# Designing a minibinder against CheW

How can a small helical protein cover exposed hydrophobic side chains on β-strands while accommodating the acids and bases around them? That is the problem posed by this site on CheW, a chemotaxis protein from Eubacteriales.

Target: MKRQELRIHHQGNPDTLKDRYLTFWADNRLLGLSITCVVQIVGLQRITHFPDSPAYVKGVVSLRGNVFPAVDLRQKLGGEAKDYNDRNCIIITKISNSLFGFIVDGVEAVCQVLQEEILPVPYFKNESLNGCFSGILKVPTESGVEKIIFLLNIQKLLSKEEFEVLALAER

Starting binder, 77 residues: NEEEELDEEERYEYMSREELIALSDLLENPEARRLWNRLSDDQRRRLFQRMLERPREFGDDFEHEFYRLLRYFNEAQ

Backbone model:
Amino acid sequence: MKRQELRIHHQGNPDTLKDRYLTFWADNRLLGLSITCVVQIVGLQRITHFPDSPAYVKGVVSLRGNVFPAVDLRQKLGGEAKDYNDRNCIIITKISNSLFGFIVDGVEAVCQVLQEEILPVPYFKNESLNGCFSGILKVPTESGVEKIIFLLNIQKLLSKEEFEVLALAER
Amino acid sequence: NEEEELDEEERYEYMSREELIALSDLLENPEARRLWNRLSDDQRRRLFQRMLERPREFGDDFEHEFYRLLRYFNEAQ
């Protein structure tokens, strides 16, 4: 029974809500996800291939006694496969008490976001993308051109079936 | 038969959730934000990679290293 998030001033007060997002690149897009589901970020790890999995499930990673699936986020979001390099990172997340690693092109930073700054997402023709994003942010840059960040809904990124299958493989 | 638990974390590169939050707090400083905003996307990615790779040893100072890299990348322009 304790207050998380912490600096609560009875809803709606931006200064008391640490609504932070990790920003990162995948498939030439800047994405964001809530810091609350992030455990840590690691450099690319050795991945043991897992048979009979979708192309975007690269396998499993074993790290400090934890085994978790590694999902290529570019491919999960409909992008083409691409070879990894030294700049790729794995964002280790916890979703419903299971660990999942998301391979990304690189991490940018963490930003604090006010709820009113989050704009609705457009509809996507690719049906697999519907529901994967919770909003967009427009961030000003020094050049005057706004930077667009797509906020992931991590809970909807994996289907219920995918989650159940992949969570079992963590054993 | 468990081998003695060597500190495996010192052998891989990472940034914890707490460090990610600290990074966000540092960028609330106007001077840090100004220096950060001058960097290209590639420079920001490289800076993060350097923070990920930094040696974790006695006396590690996250804030100092972040500012050092911010200045380094701005001078490289």

All structures and outcomes here are computed, and none is measured. Each variant is compared with the template, the best design so far. Mutations are always in the binder.

## The helices and the target's strands

R17, in helix 2, packs against target I35 and forms a backbone hydrogen bond with target V39. R45, in helix 4, rests on target W25. Can the R17→L, R45→Q variant out-bind the starting design?

Prediction: yes, it can, and it becomes the template. Both packing contacts persist, the backbone bond disappears, and binder Y14 now meets target Q40. Leucine plausibly suits the nonpolar I35 better than arginine does, though neither mutation is tested alone.

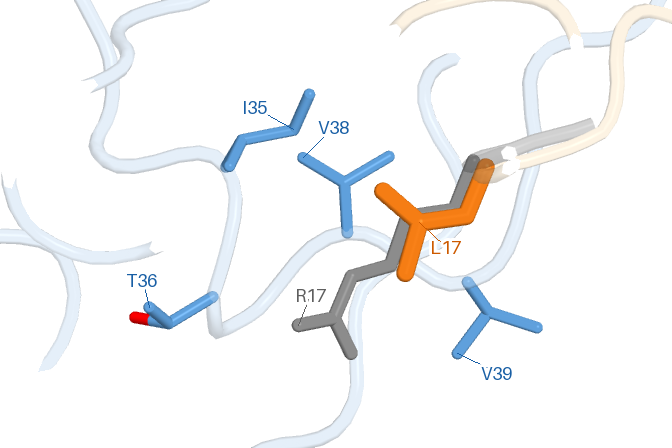
R17→L beside target I35 and V39, with the old side chain gray, the new one orange and target residues blue. Here and below, any dashes link polar atoms that lie close in one sampled model; the description keeps to bonds found in a majority of the models.

E13 grazes target G43, and M15 pairs its backbone with target I41. D41 touches target W25 and sits near target E108. It also forms a salt bridge with target K147, which lies close to binder R44. Does the E13→L, M15→Y, D41→Y, R44→Y variant bind less well than the template?

Prediction: yes, far less well. No reliable pose emerges. Two bulky rings may fit poorly between the target's charges.

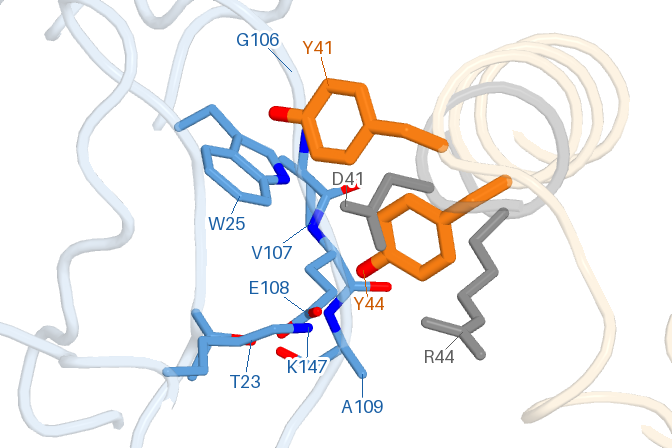
D41→Y and R44→Y, overlaid on the template's pose, near target W25, E108 and K147.

I21 packs against target L17, and D42 pairs with target R87. Would a variant with I21→Q and D42→I, plus E13→M and R44→N at the sites just described, be a stronger or weaker candidate?

Prediction: much weaker, it seems. The binder cannot be placed with confidence. Giving up both a nonpolar contact and a salt bridge may be responsible.

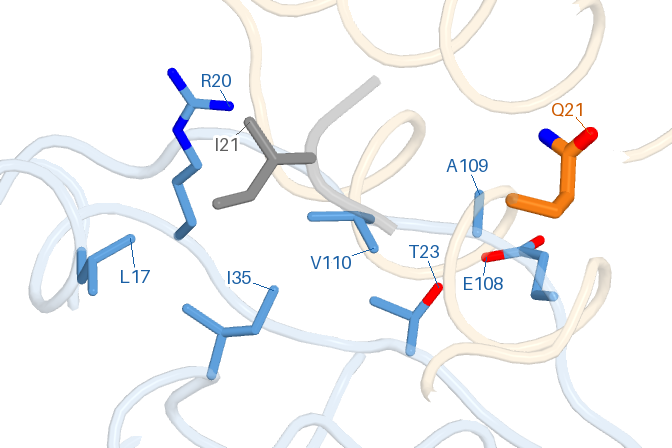
I21→Q, overlaid on the template's pose, near target L17, R20 and I35.

## The loop and the polar rim

Y12 hydrogen-bonds to target Q40 and lies against target V42, L63 and R64, while Y14 covers target Q40 and V42. R46 presses on the like-charged target R87, and Q49 brushes target D86 through C89. True or false: Y12→M, Y14→T, R46→Y and Q49→E together strengthen binding.

Prediction: false; binding gets much weaker. The pose is too uncertain to interpret, but an acid near target D86 and the loss of Y14's ring are possible costs.

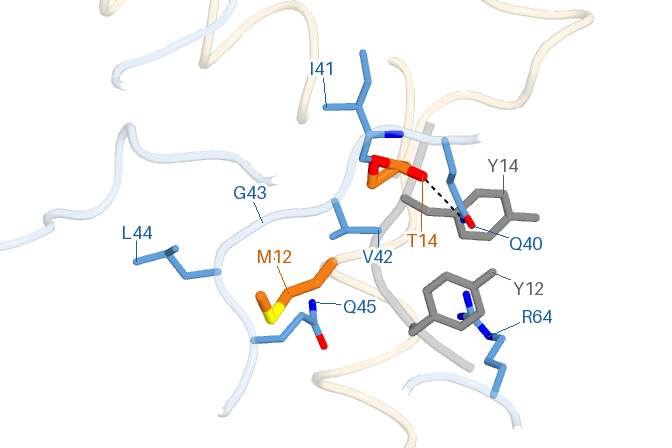
Y14→T and Y12→M near target Q40, V42 and R64.

L27 lightly touches target A109, while Y12, E13 and R46 sit as before. Sort the combination Y12→H, E13→Y, L27→Y, R46→Q into one of three bins: stronger binder, weaker binder or no change.

Prediction: no change, so the template stays. H12 makes only glancing contact, but Y13 bonds to the backbone of target G43, Y27 covers target A109 and V110, and Q46 still touches target R87. Binder E28 and R44 gain packing while Y14 and L52 lose some, so the changes may cancel.

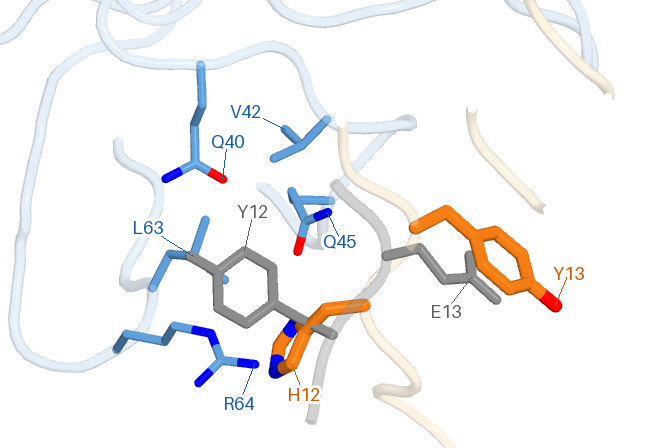
Y12→H and E13→Y near target Q40, V42 and R64.

E10 forms a salt bridge with target R64, as D42 does with target R87, and both loop tyrosines lie on target Q40 and V42. Can the E10→L, Y12→R, Y14→N, D42→N variant out-bind the template?

Prediction: no, it falls far short. L10 hardly reaches target R64, and R12 finds no lasting partner. N14 and N42 hydrogen-bond to target Q40 and R87 respectively, which may be poor compensation for two salt bridges and the aromatic packing.

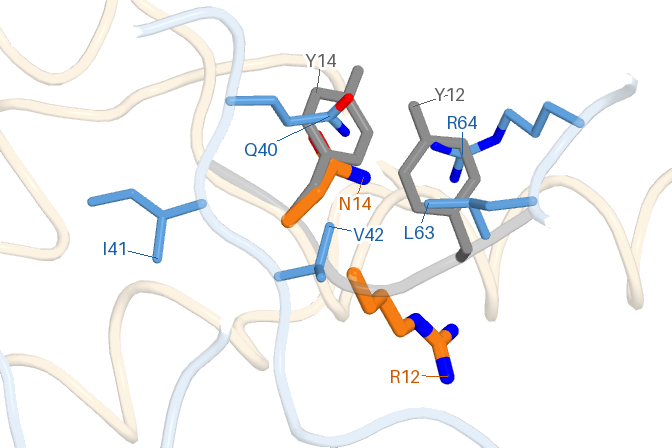
Y14→N and Y12→R near target Q40, V42 and R64.

E5, in helix 1, only skims target R64, and R44 sits near the like-charged target K147. Does the E5→H, R44→Q variant bind less well than the template?

Prediction: yes, much less well. H5 has no stable contact. Q44 hydrogen-bonds to target K147, but the binder shifts, and its Y12, R46 and L52 lose packing. Relieving an apparent repulsion need not help: R44 may matter because target E108 is also nearby.

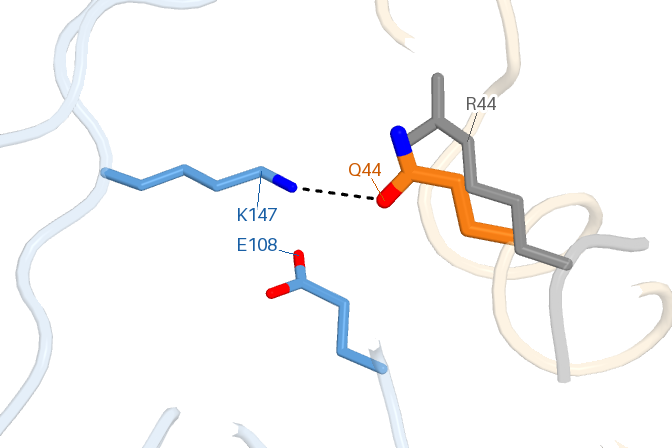
R44→Q near target E108 and K147.

## The hydrophobic center and its edges

L20 packs against target I41 and V110, and F48 against target I41, C89 and V107. Would the L20→R, F48→L variant be a stronger or weaker candidate?

Prediction: far weaker, it seems. No dependable pose is found. Placing a charge in this nonpolar patch while shrinking its aromatic cover probably spoils the fit.

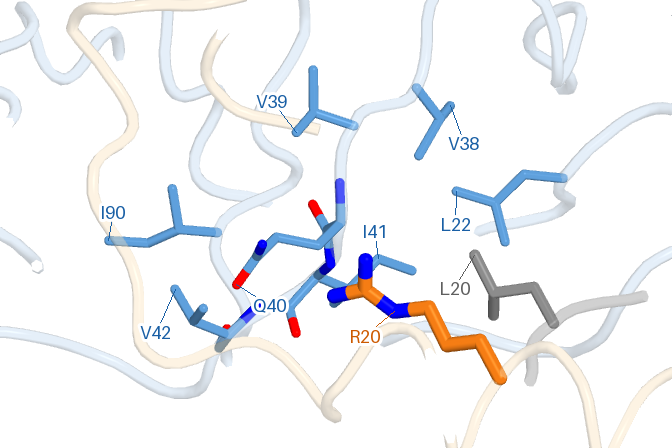
L20→R, overlaid on the template's pose, near target L22, V38 and I41.

E10 and Y12 both contact target R64, I21 meets target L17, and D42 pairs with target R87. True or false: the conservative set E10→D, Y12→F, I21→L, D42→E strengthens binding.

Prediction: false; binding gets much weaker. The pose shifts, D10 loses the salt bridge, and F12 merely brushes target R64. E42 keeps its bridge, and L21 packs on target L17, R20 and I35. Side-chain length and shape may matter even when the chemistry is preserved.

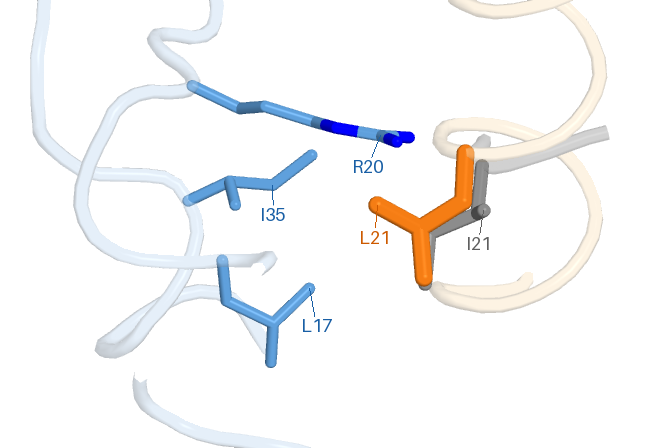
I21→L near target L17, R20 and I35.

L20 and F48 share target I41, with E13 and Y14 on the adjoining stretch. Sort E13→M, Y14→H, L20→V and F48→L, taken together: stronger, weaker or no change?

Prediction: a much weaker binder. Its placement is unresolved. Positions 20 and 48 remain nonpolar, which hints that bulk matters too, although the loop mutations could contribute.

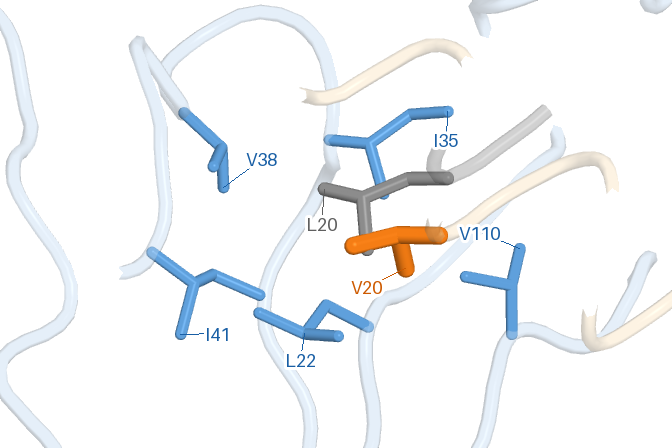
L20→V near target L22, I41 and V110.

Y12 lies across target Q40, V42, L63 and R64. E13 and L27 touch the target only lightly, and A22 has no regular contact. Can the Y12→E, E13→R, A22→Q, L27→Q variant out-bind the template?

Prediction: yes, it can, and all four mutations enter the template. E12 and Q22 have no stable partner, and R13 and Q27 only graze the surface. The gains lie in helix 4, where R44 packs on target E108, and Q49 packs on target R87 and bonds to its backbone. The benefit may be indirect, and Y12's contacts appear dispensable.

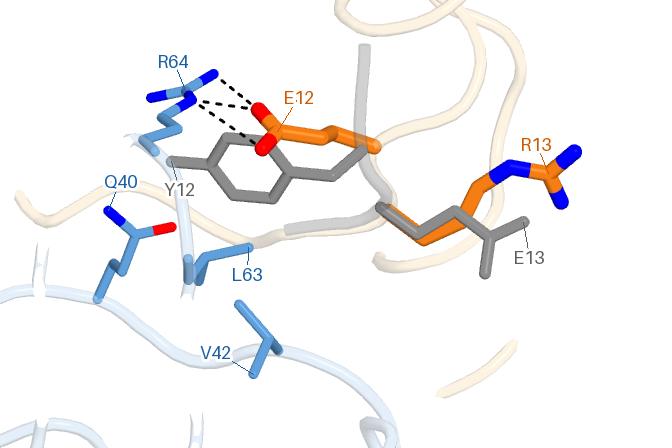
Y12→E and E13→R near target Q40, V42 and R64.

## Helix 4 and its surroundings

Q49 now hydrogen-bonds to the backbone of target D86, R87 and N88, while E18 has no consistent contact. Does the E18→P, Q49→R variant bind less well than the template?

Prediction: no, about as well, and the template is unchanged. P18 stays clear of the target. R49 keeps the bonds to target D86 and N88 and packs on target R87 and C89, suggesting that another long hydrogen-bond donor can serve here.

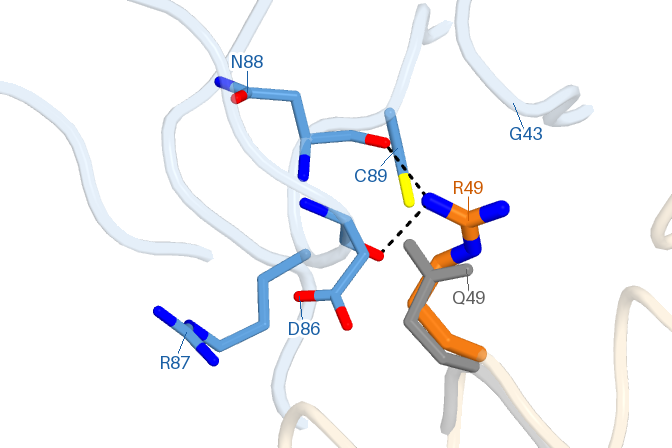
Q49→R near target D86, R87, N88 and C89.

S16 and R38 skim target Q40 and E142 respectively. I21 packs on target L17 and hydrogen-bonds through its backbone to target R20, and L52 covers target I41 and V42. Would the S16→H, I21→S, R38→K, L52→H variant be a stronger or weaker candidate?

Prediction: much weaker, it seems. No trustworthy pose results, plausibly because two hydrophobic contact residues become polar.

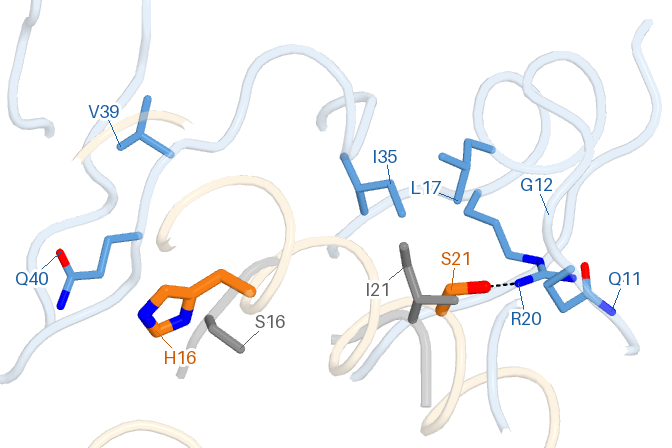
I21→S and S16→H near target L17, R20 and Q40.

Y14 now only brushes target Q40 through V42 and R64, and E28 grazes target Q112. D41 pairs with target K147, and F48 spans target I41, C89 and V107. True or false: Y14→W, E28→N, D41→M and F48→V together strengthen binding.

Prediction: false; binding gets much weaker. W14 packs on target V42, and N28 changes little. M41 keeps target W25 without the salt bridge, and V48 retains only target V107. Binder W36 and Q49 also lose contacts. The smaller core residue and missing charge are likely causes.

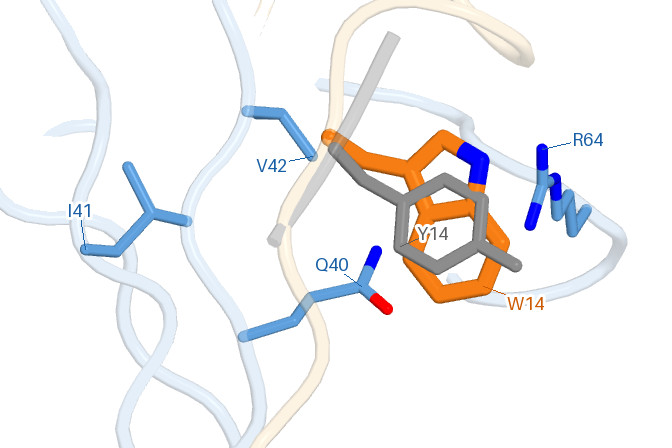
Y14→W near target Q40, V42 and R64.

R13 and R34 lightly touch target G43 and E142 respectively, L17 packs on target I35, and Q49 bonds to the backbone of the target's D86–N88 loop. Sort the R13→K, L17→M, R34→H, Q49→D variant: stronger, weaker or no change?

Prediction: a much weaker binder. K13 bonds to the backbone of target G43 and D86, but M17 only grazes target I35, H34 has no steady partner, and binder F48 and L52 lose packing. D49 loses the backbone bonds, probably because a short acid cannot donate them.

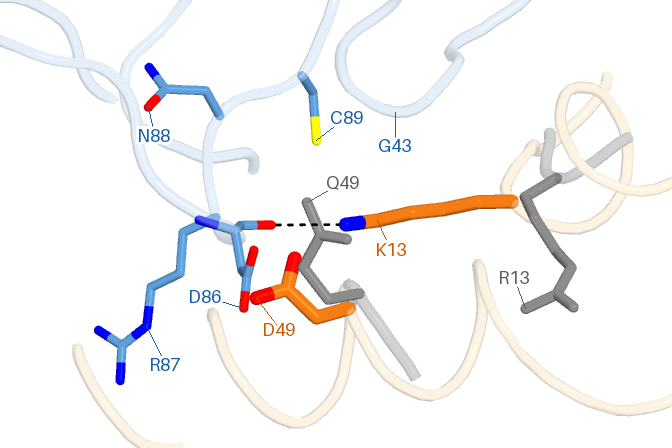
R13→K and Q49→D near target G43, D86 and R87.

## What the target wants

The best design carries Y12→E, E13→R, R17→L, A22→Q, L27→Q and R45→Q. It has a confidently modelled interface and is predicted to bind better than the starting design.

Final binder: NEEEELDEEERERYMSLEELIQLSDLQENPEARRLWNRLSDDQRQRLFQRMLERPREFGDDFEHEFYRLLRYFNEAQ

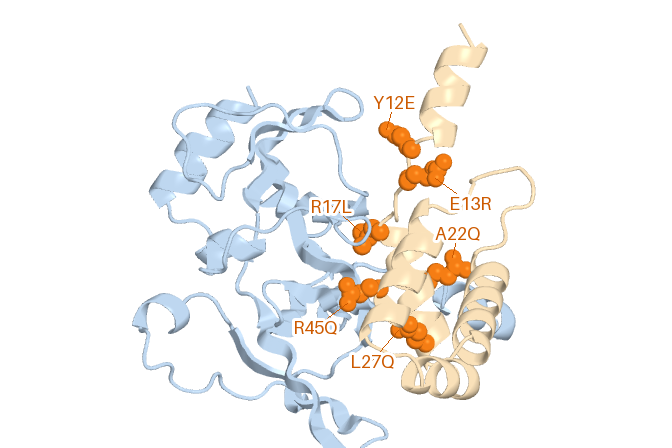
The final complex, with the target pale blue, the binder pale orange and the side chains that differ from the start as orange spheres.

Every variant combines mutations, so lessons about single positions are inferences. The predictions favor a well-filled hydrophobic center, with binder L20, F48 and L52 around target I41, and binder L17 and I21 on target I35 and L17 respectively. Binder M15 adds a backbone bond to target I41.

At the rim they favor binder aspartates at 25, 41 and 42, facing target R20, K147 and R87 respectively. They also favor binder R44 paired with target E108, Q45 on target W25, and a long donor, glutamine or arginine, at 49. Binder positions 12, 13 and 27 accept varied side chains.

The changes to avoid, by these predictions, are shrinking the hydrophobic center or making it polar, removing the charges at binder positions 41, 42 and 44, and placing an acid at 49.